Substitutions in a minibinder against a Xanthocytophaga leucine-rich repeat protein

A loop tryptophan stood out in the binding site of the target, a leucine-rich repeat domain-containing protein from Xanthocytophaga. The site also included strands bearing histidine, tyrosine and acidic side chains.

Target sequence: MSETSNEKENVMRLLLSGQLESITLGLTIADSLEIHIEDFKKDIEELYDWIVRIHRWEKSVVLLSEKIYHLLHQTHIYCSDKDASTDSVKVSHIPTGIKYMVNLISIDLSYNQIVELPVEIGCLTNLEELYLDYNLLSTLPNELGNCYNLYELSLTGNHLHTVTTAVGKLIHLDILNLDKNQLHSIPTTIGHCTQLRYLDISDNNLTSIPPEIGDLKNLTDLRLSNNPLGSIPLEIGQLSNLTKLKVNATRLKTLPEEISNLKNLEEFVSKGNHFSWEDQVKIRTLWPNLKVKFK

Starting 78-residue binder: MYRNYVRFQLASDTQASVIIKDGERRFFLRVRLQDDGNWVLPYDQPKTRAIVRSDGNTLTIRVDDDGEVSDYTVTIKQ

The two are predicted to dock like this:
């Protein structure tokens, strides 16, 4: 039992080594010692066929060892075609075998038909970029939080109603696009993403912004437009690095006085709100050198 | 805030991808090794998107993105 378990661990280490000779040796050892790796082989064959289809590669690789080798050396997945055609490849799922592509840095599957992100995405701990714009996502798995190297996460134009609290584990996140969803709230754990410089949550159903937004000390660009907010939390004034604030059509009548703490603001876009004349004058006096439009 | 790069990524002995991130623009070009040792775009790729030229261990790529022309280079990794 422990000898067989140790042998399988050694075989898997060889198979995942990224060296063709070691991969080949691992397959030979598994066959010779009758170590059962049939689920792994199935996952690799399905994953390879999927990669070949979405990247439109010619299917010339035959040996399993070479399929493993080439899959392990991929750092980028790309299948995104904004312009639909009869020849367009559309992705509806990501294989569970994705967990073996541990050297992936970037995945761009924007403009597809993906309804769910597999929990195996959490095995991709080298992942820095994930683009899933204009898909059919309604939820995100908590395991996405295990992708702790994520620098850019883009989920524009999906069907999200919530965002997992595990987003707060993405402590290196710099760019987060969640615009054009159906979000009713942003989790308070967003405040743990202290490296975040760009946040777009426009075109959602947000009725409030969590006070923890104020913990995003590196934020330079905040986009809240087209949400039924009614008010902005006073903690917005803690965003001392903010240069761009966009709050069009957010049902605002006033701003918190702490907005005056935003000394670096270069762009304030506030069209389609409910500011009185007195409040418009007050806002203009806060930033006399900044052009502000209310209509 | 964007990380820009040009990458060359083998798919087999004769197939590869060139991945370009240039601000918000992202391009993914598949290339094929010819018998003469040069990498080229396949026949079925749109001409208005990119031109690839092979010169030793360097690929030069010109991308036309709706009239915006950009040039890139990448070293072919051994």

All structures and binding outcomes here came from computation, not experiment. Every substitution was made in the binder, and each step was built on and compared with the best design so far.

In step 1, p.Met1Gln + p.Gln15Ile made the binder inferior to the starting design in predicted binding. Binder loop position 1 kept its backbone hydrogen bond to target Tyr151 but no longer lay against target Ile175 and Tyr198. On binder strand 2, Ile15 still touched target Trp57 but lost the hydrogen bond to the target's Glu58 backbone. Either loss could have mattered.

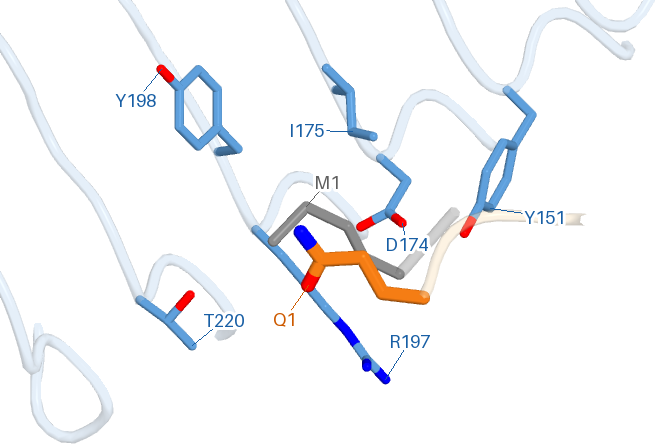
Binder p.Met1Gln (old side chain gray, new orange) near target Tyr151, Ile175 and Tyr198 (blue). Dashes in these pictures mark polar contacts in a single prediction; the discussion ignores those that don't recur across predictions.

In step 2, the computed effect of p.Ala11Ser + p.Arg26Gln on affinity was strongly detrimental. No reliable complex emerged. Binder Ala11 had rested against target Trp57, and binder Arg26, on strand 3, had formed a salt bridge with target Asp108. Neutral glutamine cannot supply that charge pairing, although the serine may also have contributed.

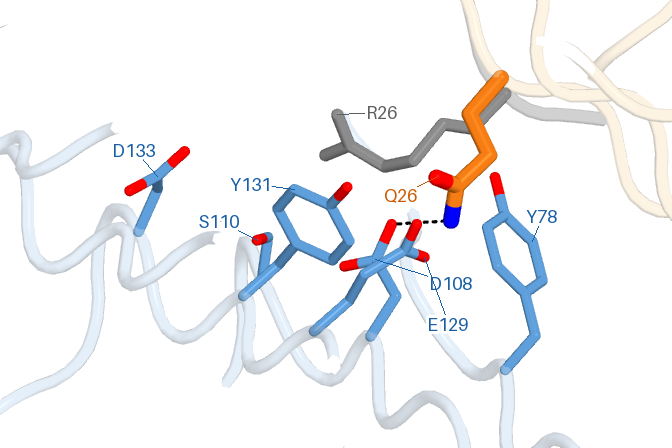
Binder p.Arg26Gln near target Asp108 and Tyr131.

In step 3, p.Gln9Ala + p.Phe28His appeared to impair modelled binding. On binder strand 1, Gln9 had hydrogen-bonded to target Gln74, Thr75 and the His76 backbone, whereas alanine made no lasting contact. Binder His28 preserved packing against target His55 and Tyr78 and added a bond to the latter's backbone, so the missing amide seemed the likelier cause.

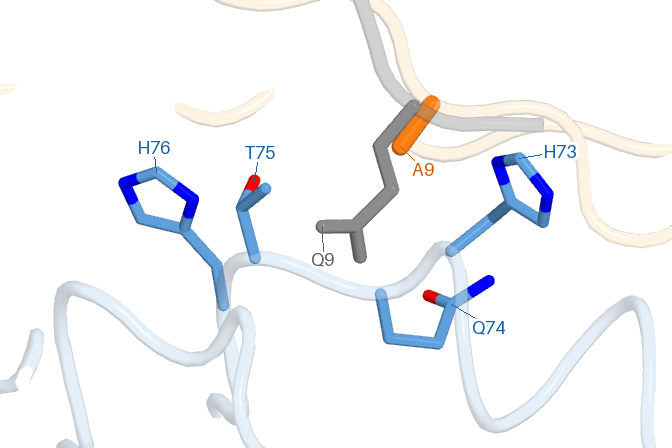
Binder p.Gln9Ala near target Gln74, Thr75 and His76.

In step 4, p.Ala11Ser + p.Lys21Pro left predicted binding far below that of the best design so far. The binder could not be placed with confidence. Its Lys21, on strand 2, had paired with target Glu129 and Glu152. Proline removed that charge and may have distorted the strand, but its effect was not separated from the serine's.

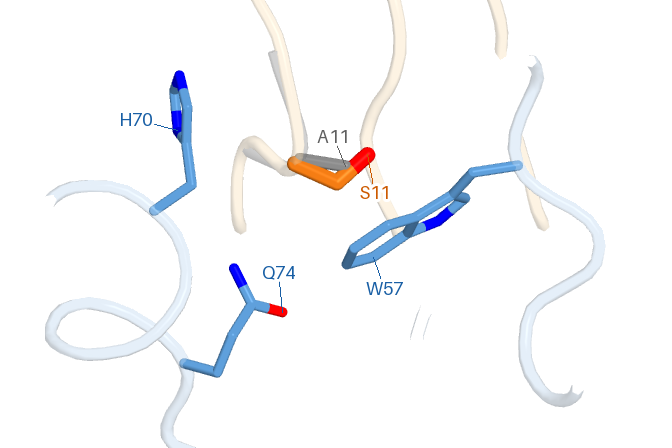
Binder p.Ala11Ser, laid onto the earlier pose, near target Trp57, His70 and Gln74.

In step 5, the expected effect of p.Pro42Lys + p.Pro46Asn on affinity was beneficial. Neither proline had engaged the target steadily, nor did the new Lys42 on strand 4. Binder loop residue Asn46, however, lay against target Tyr78 and hydrogen-bonded to it, while binder Arg30 gained a salt bridge to target Glu58. These contacts, or a backbone freed from proline's constraints, may have helped. Both substitutions were carried forward.

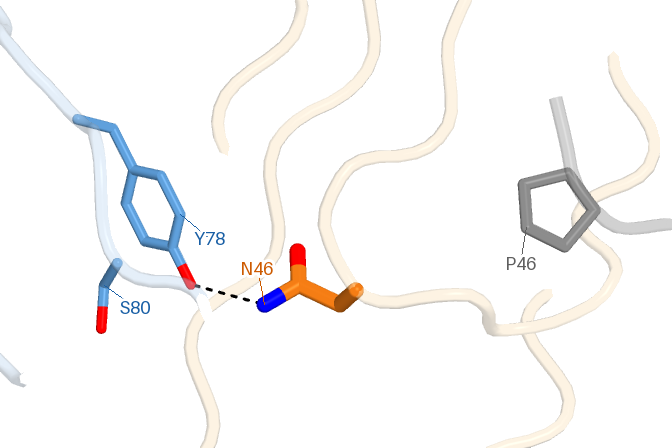
Binder p.Pro46Asn near target Tyr78 and Ser80, with the old binder laid onto the new pose.

In step 6, p.Leu10His + p.Tyr43Trp appeared to leave predicted binding about the same. Binder position 10 bonded to target Gln74 through its backbone, which probably explained its tolerance. On strand 4, binder Trp43 kept contact with target Arg56 and also reached target His55, without evident benefit. The pair was not kept.

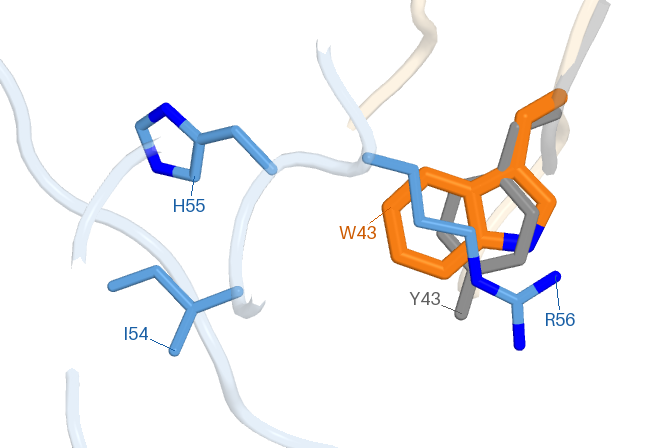
Binder p.Tyr43Trp near target His55 and Arg56.

In step 7, p.Arg26Gln + p.Tyr43Gln made the binder markedly inferior in computed binding. Binder Gln26 hydrogen-bonded to target Tyr131 but gave up the arginine's contacts with target Tyr78 and Asp108, and binder Gln43 lost hold of target Arg56. A neutral hydrogen bond apparently could not offset the combined loss of a salt bridge and aromatic packing.

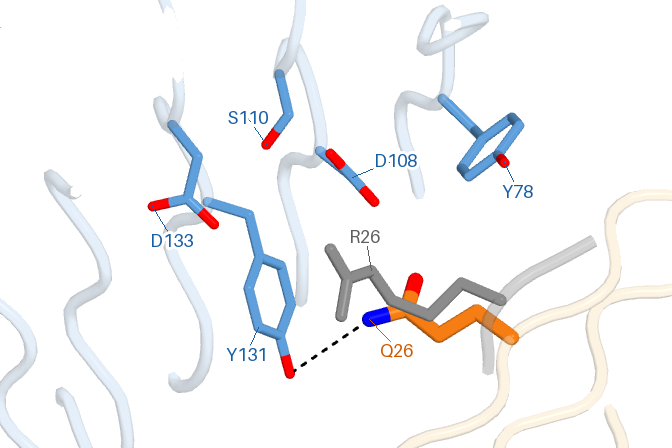
Binder p.Arg26Gln near target Tyr78, Asp108 and Tyr131.

In step 8, the modelled effect of p.Lys21Phe + p.Phe28Ile on affinity was severely detrimental. No dependable arrangement of the complex was found. The changes put a nonpolar ring where lysine had met target Glu129 and Glu152, and removed the ring facing target His55 and Tyr78. Either could have unsettled the interface.

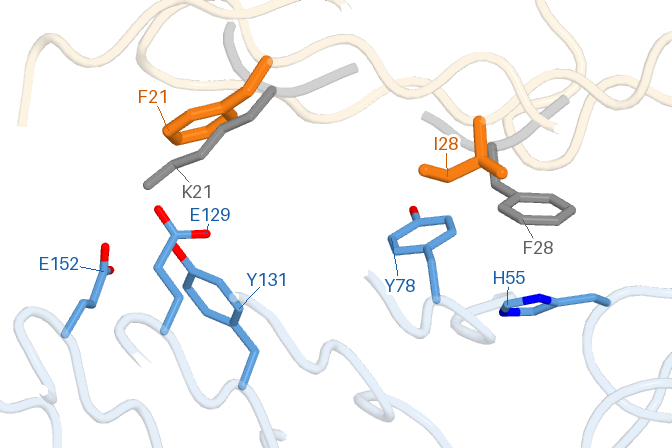
Binder p.Lys21Phe + p.Phe28Ile with target His55, Tyr78, Glu129 and Glu152.

In step 9, p.Arg7Lys + p.Phe27Ile seemed to have no real effect on predicted binding. On strand 1, binder Lys7, long and positive like arginine, still lay against target His76 and added target Thr75. Binder position 27 only grazed target Tyr78 in either form. Neither change was retained.

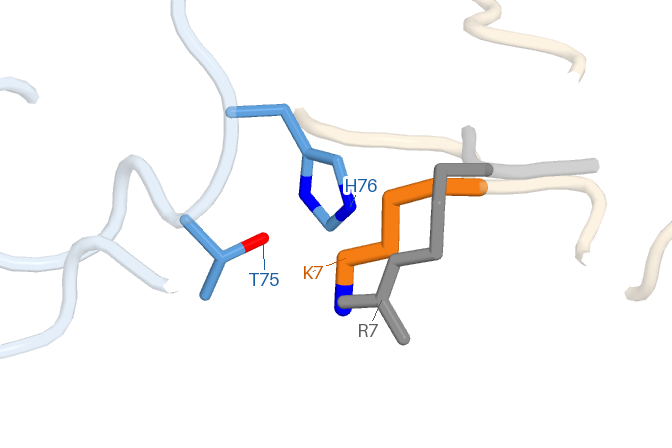
Binder p.Arg7Lys near target Thr75 and His76.

In step 10, p.Arg26Tyr + p.Tyr43Ala made expected binding far inferior to that of the best design so far. Binder Tyr26 touched target Tyr78 but not Asp108 or Tyr131, and binder Ala43 fell short of target Arg56. This again suggested a need for arginine at position 26, although it was never replaced alone.

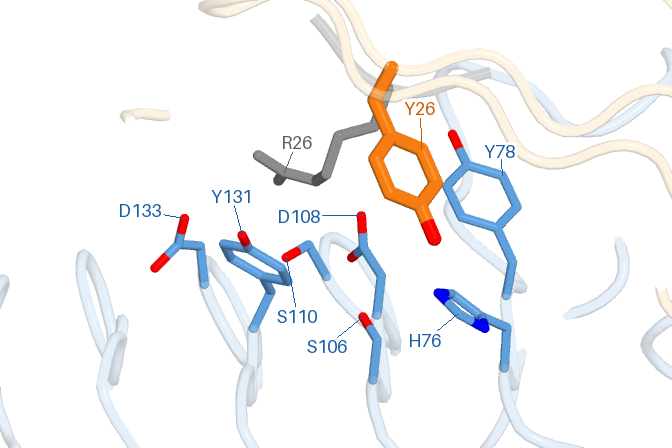
Binder p.Arg26Tyr near target Tyr78, Asp108 and Tyr131.

In step 11, p.Ser12Gly + p.Arg32Glu had essentially no expected effect on affinity. Binder position 12 was marginal to the interface before and after. Charge reversal at position 32, on strand 3, removed a salt bridge to target Glu58, perhaps tolerated because binder Arg30 also paired with that glutamate. The changes were not adopted.

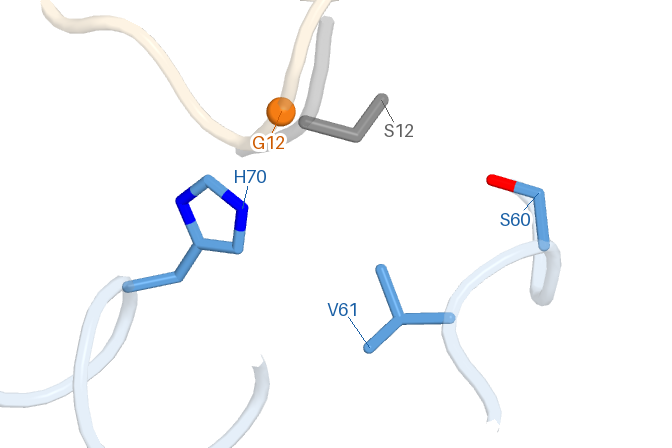
Binder p.Ser12Gly near target Ser60, Val61 and His70.

In step 12, p.Phe8Tyr + p.Ser17Asp appeared to improve computed binding. On strand 2, binder Ser17 had only brushed target His55 and Trp57, whereas Asp17 hydrogen-bonded to both and rested against the tryptophan. A carboxylate reaches farther than a serine hydroxyl and readily accepts bonds from ring NH groups. Binder position 8 made no persistent contact either way, so the aspartate was the more plausible, though unproven, contributor. Both substitutions were carried forward.

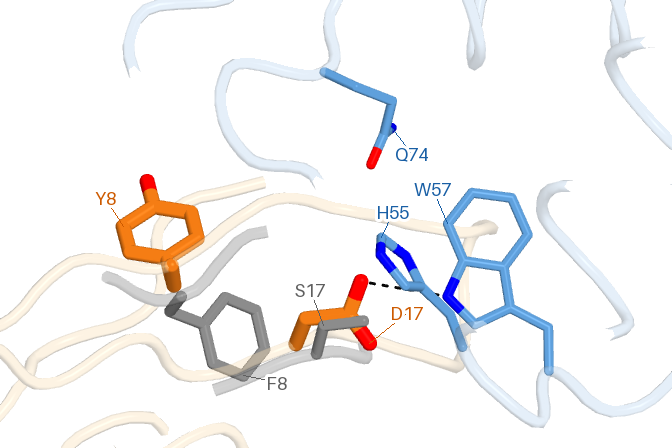
Binder p.Phe8Tyr + p.Ser17Asp with target His55, Trp57 and Gln74.

In step 13, p.Arg7Glu + p.Gln9Met made the binder inferior to this updated design in predicted binding. Binder Glu7 still touched target His76. Binder Met9 lay along target Gln74, Thr75 and His76 without glutamine's hydrogen bonds, suggesting that filling the space was insufficient, though the charge reversal may also have hurt.

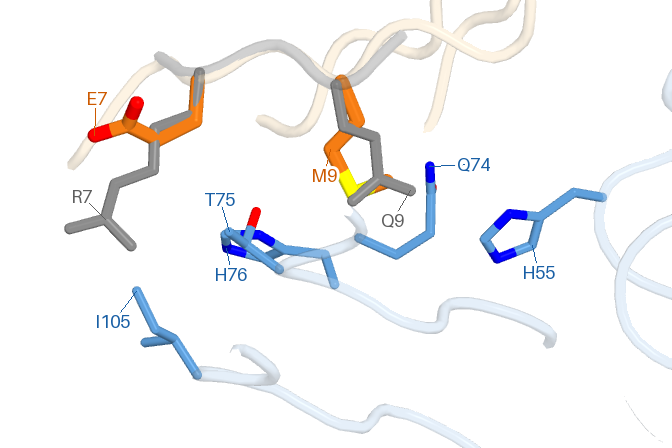
Binder p.Arg7Glu + p.Gln9Met near target Gln74, Thr75 and His76.

In step 14, the computed effect of p.Met1Ala + p.Gln9Met on affinity was strongly detrimental. Binder Met9 again lacked the hydrogen bonds, and binder Ala1 lost contact with target Ile175, Arg197 and Tyr198. The larger drop than in step 13 suggested that the long, nonpolar terminal side chain mattered.

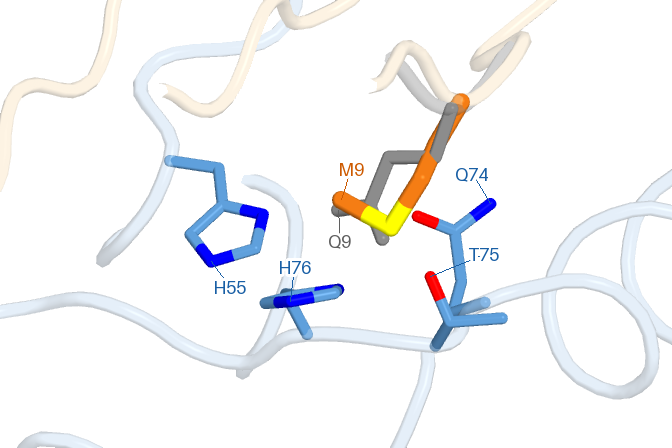
Binder p.Gln9Met near target Gln74, Thr75 and His76.

In step 15, p.Gln15Leu + p.Phe28Met appeared to weaken modelled binding. Binder Leu15 touched target Trp57 but, like isoleucine earlier, could not bond to the target's Glu58 backbone. Binder Met28 still met target His55 and Tyr78, though without an aromatic face. Either change could have been responsible.

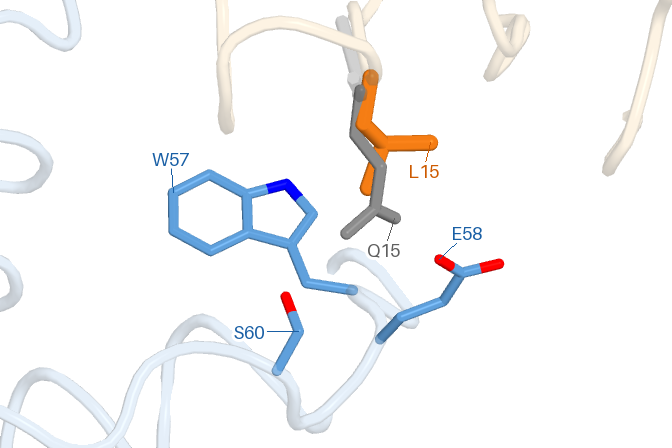
Binder p.Gln15Leu near target Trp57 and Glu58.

In step 16, p.Lys21Arg + p.Arg32Trp left the binder inferior in predicted binding. Binder Arg21 paired with target Glu129 and Glu152 and bonded to target Tyr131, which did not explain the decline. Binder Trp32 merely lay against target Glu58, and binder Arg30 also lost its salt bridge there. Unlike in step 11, neither position now paired with that glutamate, a possible cause.

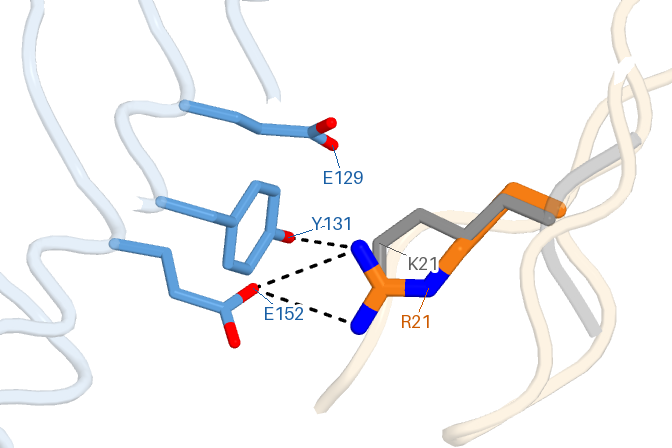
Binder p.Lys21Arg near target Glu129, Tyr131 and Glu152.

The best design overall came from step 12 and carried p.Phe8Tyr + p.Ser17Asp + p.Pro42Lys + p.Pro46Asn. Its interface was modelled with confidence, and its predicted binding was far better than at the start.

Final sequence: MYRNYVRYQLASDTQADVIIKDGERRFFLRVRLQDDGNWVLKYDQNKTRAIVRSDGNTLTIRVDDDGEVSDYTVTIKQ

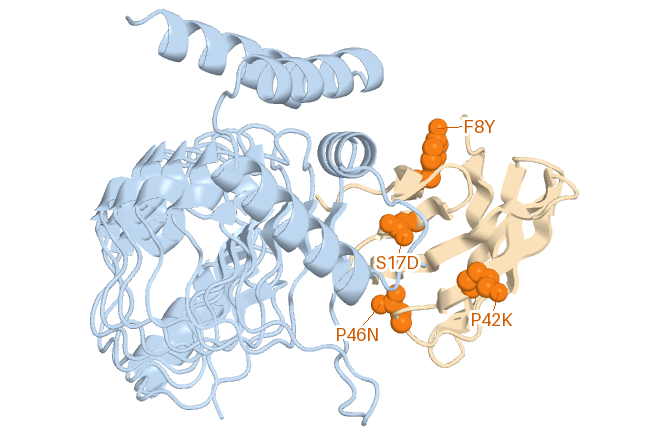
The final complex, with the target pale blue, the binder pale orange and side chains that differ from the start as orange spheres.

The predictions favored positive binder side chains against the target's acidic strands, with Arg26 facing target Asp108 and Lys21 facing target Glu129 and Glu152. They also favored hydrogen-bonding side chains on the binder: Gln9 along target Gln74 to His76, Gln15 at the target's Glu58 backbone, Asp17 at target His55 and Trp57, and Asn46 at target Tyr78. Preferred packing came from binder Met1 against target Ile175 and Tyr198, binder Phe28 against target His55 and Tyr78, and an aromatic residue at binder position 43 beside target Arg56. Because substitutions came in pairs, these assignments remained inferences. The predictions disfavored designs that removed the charge at binder position 21 or 26, put nonpolar residues at 9 or 15, replaced Met1 or Phe28, or left target Glu58 without a positive partner.